Mutations in a helical minibinder against a cyanobacterial phycobilisome protein

The starting design is a 71-residue, four-helix minibinder modelled against a phycobilisome protein from Cyanobacteriota. All structures and binding outcomes here are computed, and none has been measured.

Target: MQAELNQLLVKAENRYLQTEELLGFKSYSETLAQRLKIYEFLRDREVVIFQPVADQISVIFPQEKQERLEQVLQQWILILRHSAMAMLLNDSEYLQRRVIDWLSGIVQAHNTQAIDTQVYQLLNTRLNELLSAKAMVFIQPFLEQVKSYLLKP

Starting design: MSKKKLKKLLKKVRKFDLKEAKKSNSLETKFAYLFAAGDDKKIDKLGKKFINGKAKASDLKDLIKAIEKAI

In silico complex, binder last:
């Protein structure tokens, strides 16, 4: 994906593109359009996304201090921001490096796994309500990557 | 949680930093960071051309130029 844009840019600077290169640009442009659209939606609608999640974790964990629920919610806001960027870049290594490598230790140290499991599920449900199934295909692999690394026993 | 409190939490969470865009050799990565930041009018226009299915191969040259000026 990254190499495709760079190759097209170099070729466009030097000469007119051939038929196969134009088809490559068209395919790249279509996938980029989807990723940009989804990213723009997520970036601009964080209150719409997270308000129900925030409300529901208070109901599910009425015994937890609000400050603790807020800290976990802040972590999941960060996780979604980076998951969206990883989706935009189409780069799972970005997500590993920026979030997963150090945040898993914080989850263990604060013993928040039960809360994190519920936030993940609520967020996944909320995104399915707001995004089409087609759009979910783009972001869901990165959310699953987070789940697989952060929510393991 | 009140909407006001949620907005405060959203502001506390770290936003994307253009320093990573400056370090990358990839135009795609630079574009992604610039679009994510949402502060550059030309980058936003180009992104919306792609979103709306109106981007042409000639827009790639404009994209290079816009990225170079923004960084």
């Amino acid at each position: 994906m990254q190499a495709e844009l760079n190759q097209l840019l170099v070729k466009a600077e030097n000469r007119y593109l051939q038929t196969e290169e134009l088809l490559g640009f068209k395919s790249y442009s279509e996938t980029l359009a989807q990723r940009l659209k989804i990213y723009e939606f997520l970036r601009d609608r964080e209150v719409v996304i997270f308000q129900p999640v925030a409300d529901q974790i208070s109901v599910i964990f009425p015994q937890e201090k609000q400050e603790r629920l807020e800290q976990v919610l802040q972590q999941w806001i960060l996780i979604l921001r980076h998951s969206a960027m990883a989706m935009l870049l189409n780069d799972s290594e970005y997500l590993q490096r920026r979030v997963i490598d150090w945040l898993s230790g914080i989850v263990q140290a604060h013993n928040t796994q039960a809360i994190d499991t519920q936030v993940y599920q609520l967020l996944n449900t909320r995104l399915n309500e707001l995004l089409s199934a087609k759009a979910m295909v783009f972001i869901q692999p990165f959310l699953e990557q987070v789940k697989s690394y952060l929510l393991k026993p | 949680m009140s909407k006001k409190k949620l907005k405060k939490l959203l502001k506390k969470v770290r936003k994307f930093d253009l320093k990573e865009a400056k370090k990358s050799n990839s135009l795609e990565t630079k574009f992604a960071y610039l679009f994510a930041a949402g502060d550059d009018k030309k980058i936003d226009k180009l992104g919306k051309k792609f979103i709306n299915g109106k981007a042409k191969a000639s827009d790639l040259k404009d994209l290079i130029k816009a990225i170079e000026k923004a960084i």

Binder helix 1 lays L6, L10 and V13 along a surface formed by target V47, F50, I77 and L78. Helix 2 sets A32 and F35 against target L36, Y39, L88 and L89, while helices 3 and 4 add further nonpolar contacts. Mutations always refer to the binder. Each variant is compared with the reference, the best design so far, which changes only where stated.

L6A+F35E+A57T+L60Y is predicted to weaken binding greatly. No reliable pose emerges. Shortening L6 and placing a charge where F35 met target L36 and Y39 plausibly sacrifice nonpolar packing.

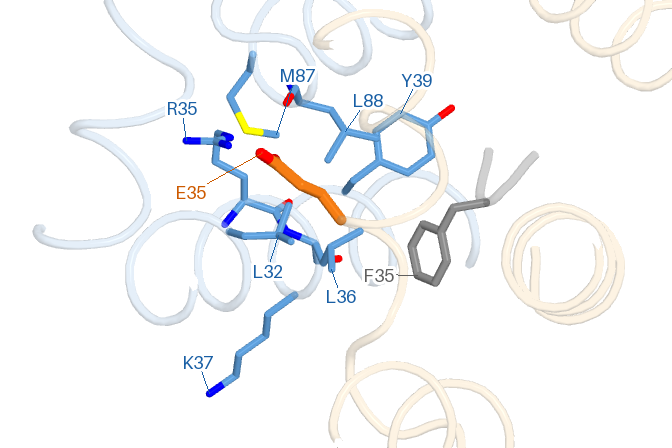
F35E laid onto the reference pose near target L36, Y39 and L88, with the old side chain gray, the new one orange and target residues blue. Each close-up shows one of several predicted models, with close polar atoms joined by dashes; some don't hold up in repeat predictions, and the text doesn't count them.

K5E+F16Q+A32S+A36I is a much poorer predicted binder. The pose shifts, K5's salt bridge to target E70 disappears, and Q16 gives up the phenylalanine's contacts with target R81, H82 and M85. S32 no longer packs against target L88 and L89, which probably suit a nonpolar partner better.

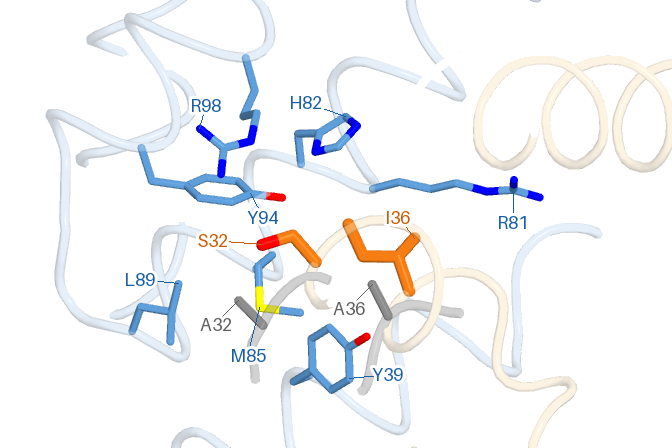
A36I and A32S with target Y39, R81, M85 and L89.

With L6A+E20R+A55L, predicted affinity decreases sharply. The placement is too uncertain to assign contacts. Alanine probably cannot cover target V47, F50 and Q51 as leucine does, and arginine cannot replace E20 in a salt bridge to target R98.

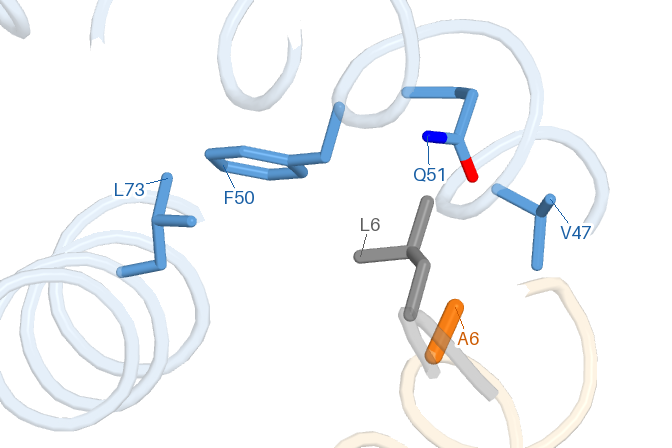
L6A with target V47, F50 and Q51.

L27I+E28G+A32L+Y33L is predicted to weaken binding. In a shifted pose, L32 still meets target L88 and L89, but the hydrogen bonds from E28 to target Q2 and Y28, and from Y33 to target R98, are gone. Glycine may also destabilize helix 2.

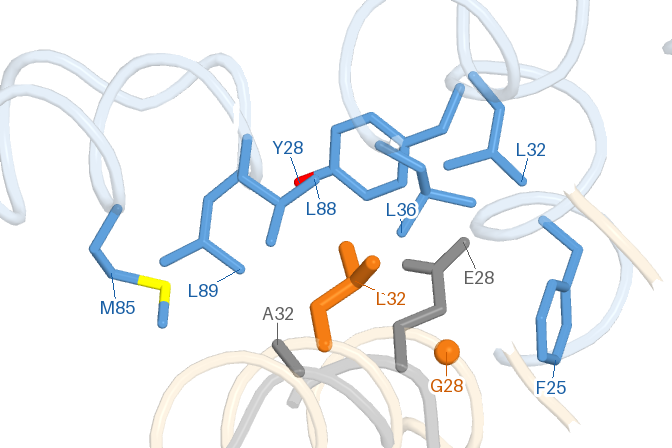
A32L and E28G with target Y28, L88 and L89.

Predicted affinity decreases with K3I+V13A+K15M+A36T. I3 and T36 keep their predecessors' partners, but the pose moves and A13 no longer packs against target Q74 and R81. Alanine may be too small for this site.

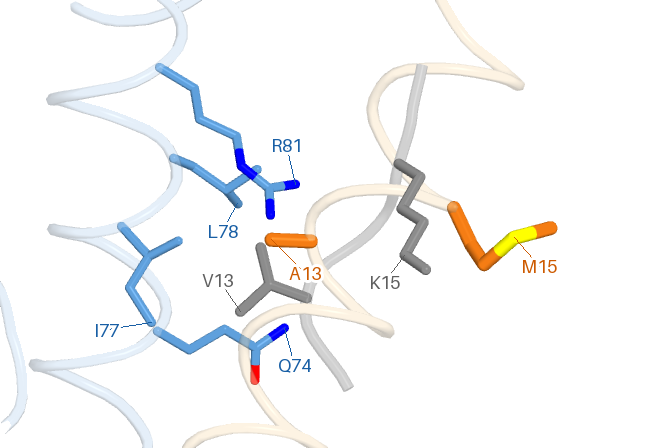
V13A and K15M with target Q74, I77, L78 and R81.

L10R+A32L+N52L is predicted to strengthen binding and becomes the reference. R10 forms a salt bridge with target E46, which leucine could only rest against, although it also nears the like charge of target R81. L32 meets target M85, L89 and Y94, and L52 reaches target A33 and L36, where asparagine had no lasting contact. The pose shifts, bringing F16 onto target L78 and W102. Charge pairing and added nonpolar contact may both contribute.

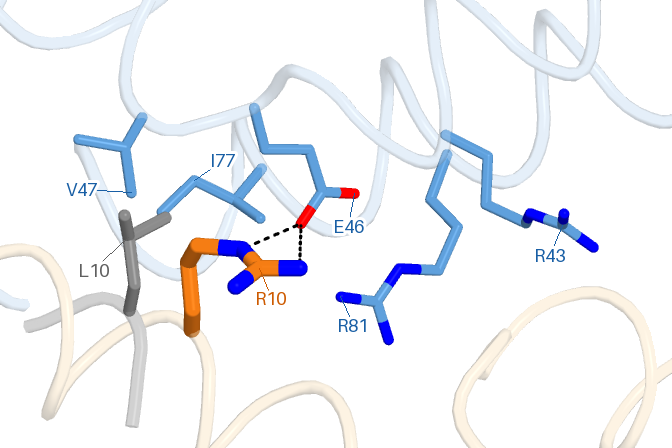
L10R with target E46, V47 and R81.

L6F+I64Y causes a large decrease in predicted affinity. F6 exchanges target Q51 for E46 and I77, while Y64 adds contact with target M1 and a hydrogen bond to target Q2. These contacts do not explain the decline, though the aromatic rings may fit poorly.

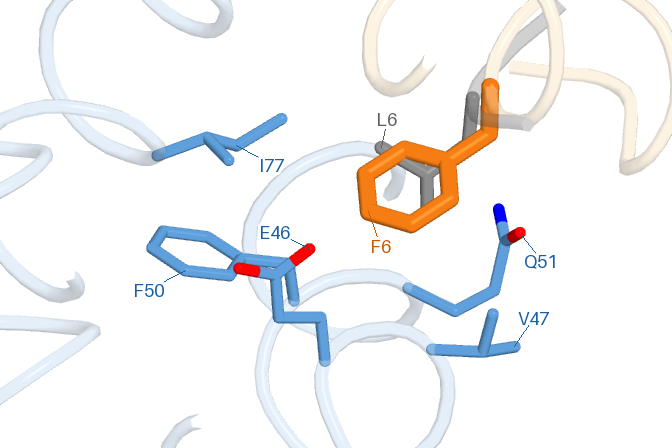
L6F with target E46, V47, F50 and I77.

K5E+L6I+F16L+Y33V is a poorer predicted binder. E5 faces target E70 with a like charge instead of a salt bridge, and I6 loses target F50. The smaller L16 and V33 largely give up the aromatic contacts with target L78 and W102, and with target H82 and R98, respectively.

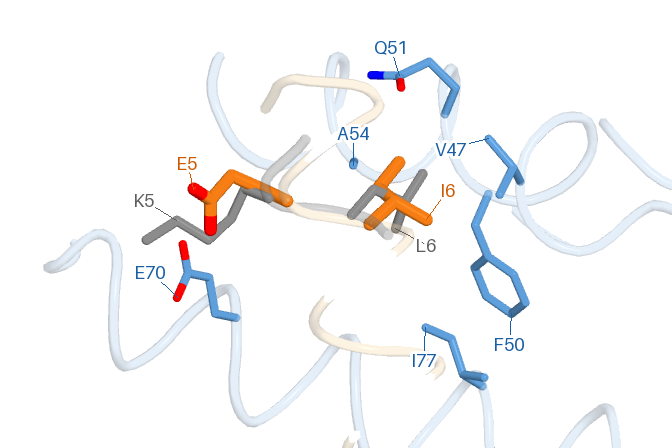
L6I and K5E with target V47, F50, Q51 and E70.

L6H+R14P+K54Q+A57N is predicted to weaken binding substantially. H6 retains leucine's partners but is more polar, and proline may distort helix 1. As the pose shifts, binder F16 leaves target L78 and W102 for M85.

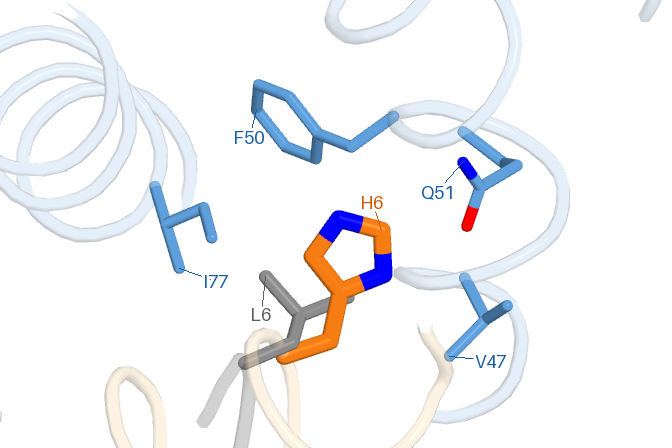
L6H with target V47, F50 and Q51.

For E28K+F35V+A36S, predicted affinity decreases steeply. K28 loses contact with target L23, and S36 only grazes target R81. V35 still meets target Y39 and M85 but lacks the backbone hydrogen bond to target R43. Valine and serine also favor helices less than the residues they replace, which may contribute.

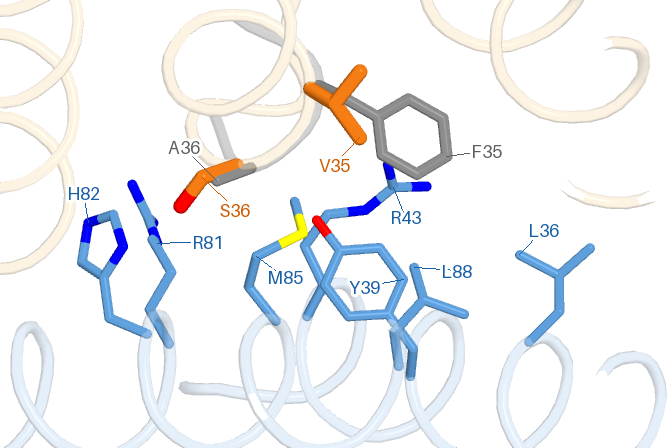
F35V and A36S with target Y39, R43, R81 and M85.

Y33R+D44E+I51T is a far poorer predicted binder. It has no dependable pose. Judging from the reference, R33 would bring a positive charge toward target R98, and T51 would put a hydroxyl where isoleucine meets target L32 and L88.

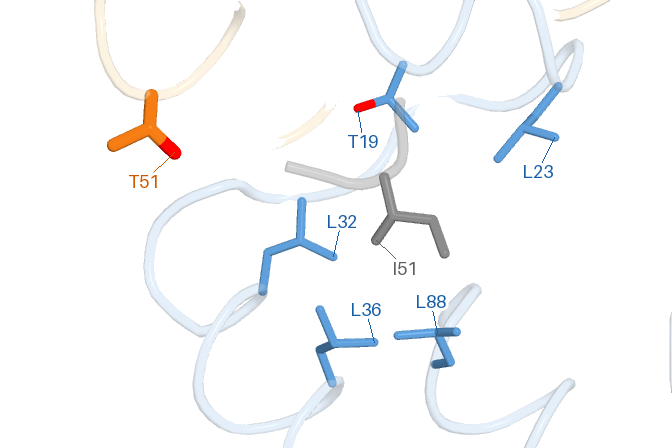
I51T laid onto the reference pose near target T19, L32 and L88.

Predicted affinity increases with T29D+I64V, which becomes the reference. D29 turns threonine's hydrogen bond with target R98 into a salt bridge, and binder R10 gains a hydrogen bond to the backbone of target R43. V64 withdraws from target L5. The new charge pair is a plausible cause, though neither mutation is tested alone.

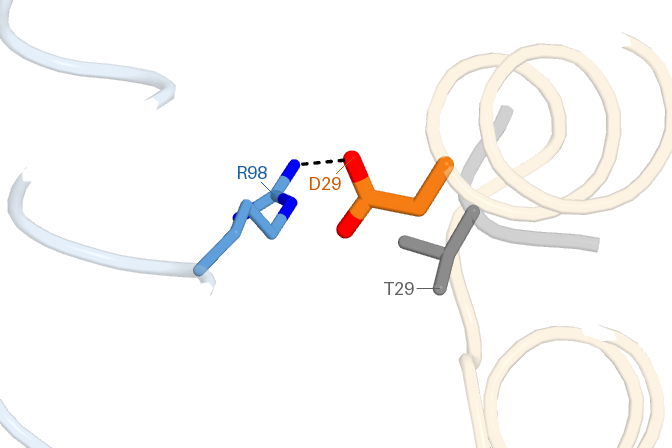
T29D with target R98.

M1S+A36I+K61N is predicted to weaken binding severely. S1 loses methionine's packing against target A54, E70 and L73 and its backbone hydrogen bonds to target Q51 and D55. Binder K5 also stops packing against target E70, suggesting that the start of helix 1 loosens. I36 adds contact with target M85, apparently without compensating.

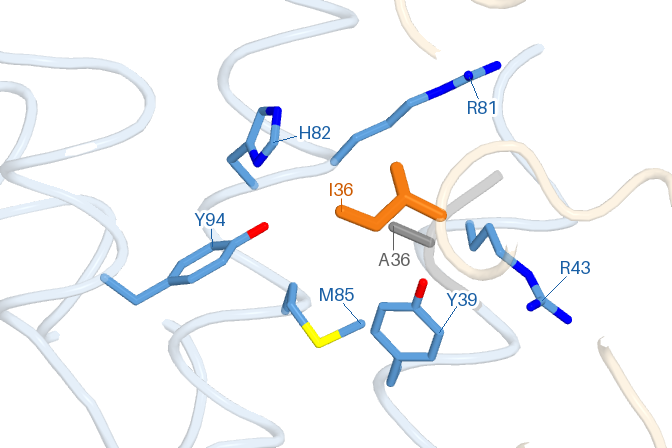
A36I with target R81 and M85.

K12E+V13A+E28G is a poorer predicted binder. E12 only brushes target Q74, and A13 keeps just L78 of valine's four target packing partners, although its backbone hydrogen-bonds to target R81. E28 has no stable contact in this reference, so any cost of glycine may lie in helix stability.

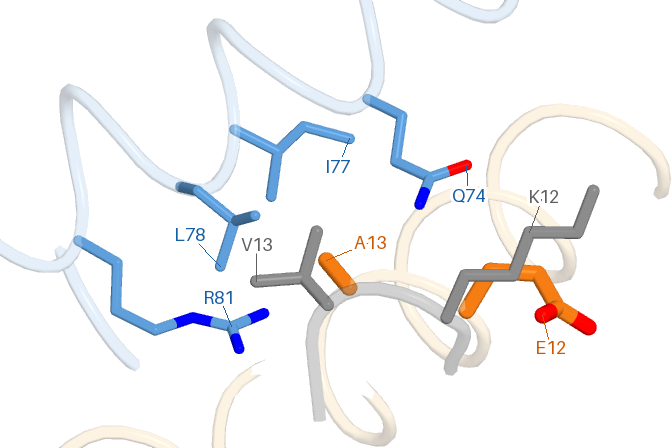
V13A and K12E with target Q74, I77, L78 and R81.

K30N+Y33W+V64Y decreases predicted affinity. W33 keeps target H82 and R98 as partners, and Y64 reaches target M1, Q2 and L5, again without overall benefit. Binder R14 now approaches the like charge of target R81, but the contacts offer no clear explanation.

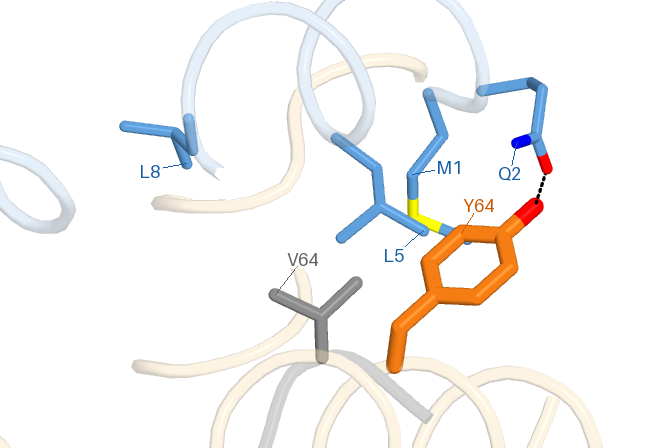
V64Y with target M1, Q2 and L5.

L9A+D17E+L27I+I71L is a better predicted binder and becomes the reference. The longer E17 preserves aspartate's salt bridge to target R81 and hydrogen bond to target H82, and now packs against both. A9 meets target Q74 instead of E70, I27 gains contact with target L9, and L71 remains off the interface. Closer packing may account for the gain. L27I, like A32L, also appears in an unfavorable variant, so its individual effect is unresolved.

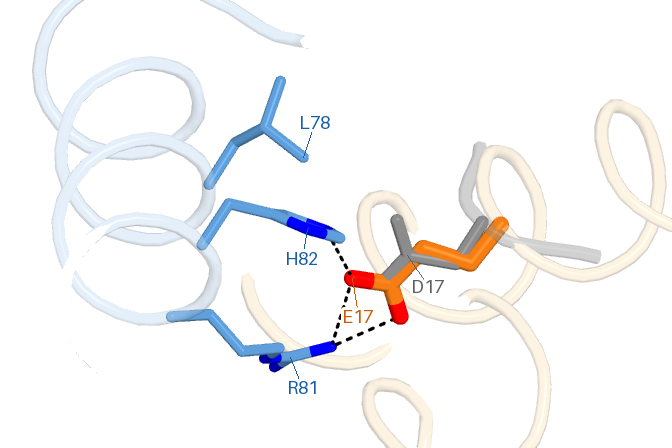
D17E with target R81 and H82.

The best design overall carries L9A+L10R+D17E+L27I+T29D+A32L+N52L+I64V+I71L. It is a much better predicted binder than the start, and its interface is modelled with confidence.

Final design: MSKKKLKKARKKVRKFELKEAKKSNSIEDKFLYLFAAGDDKKIDKLGKKFILGKAKASDLKDLVKAIEKAL

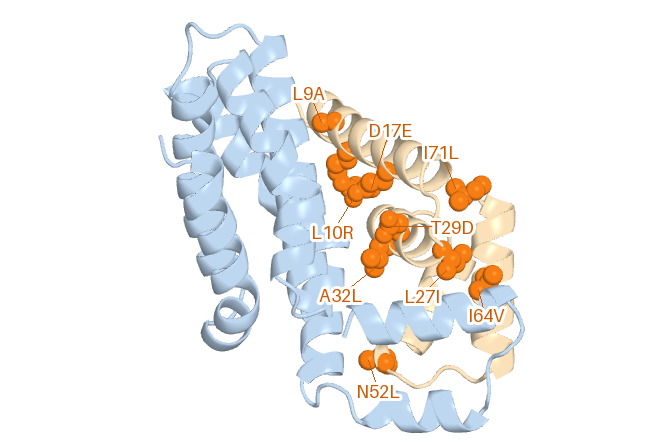
The final complex, with the target pale blue, the binder pale orange and side chains that differ from the start as orange spheres.

The predictions favor a nonpolar interface supported by complementary charges, although every variant combines mutations and individual preferences remain inferences. On binder helix 1, they favor M1 at its start near target L73, L6 against target V47 and F50, V13 against target I77 and L78, and aromatic F16 against target W102. Further along the binder, L32 and F35 cover target M85 and its neighbors, Y33 meets target H82, and I51 and L52 cover target L32, L36 and L88. The favored charges are positive at binder positions 5 and 10, facing target E70 and E46, and negative at 17 and 29, facing target R81 and R98.

The predictions disfavor variants that shrink these nonpolar side chains or make them polar, turn a salt bridge into a like-charge pair, or put glycine or proline into a helix. Added bulk is no reliable remedy: every variant that replaces binder L6 or A36, or places tyrosine at position 64, is a poorer predicted binder, even when it makes new contacts.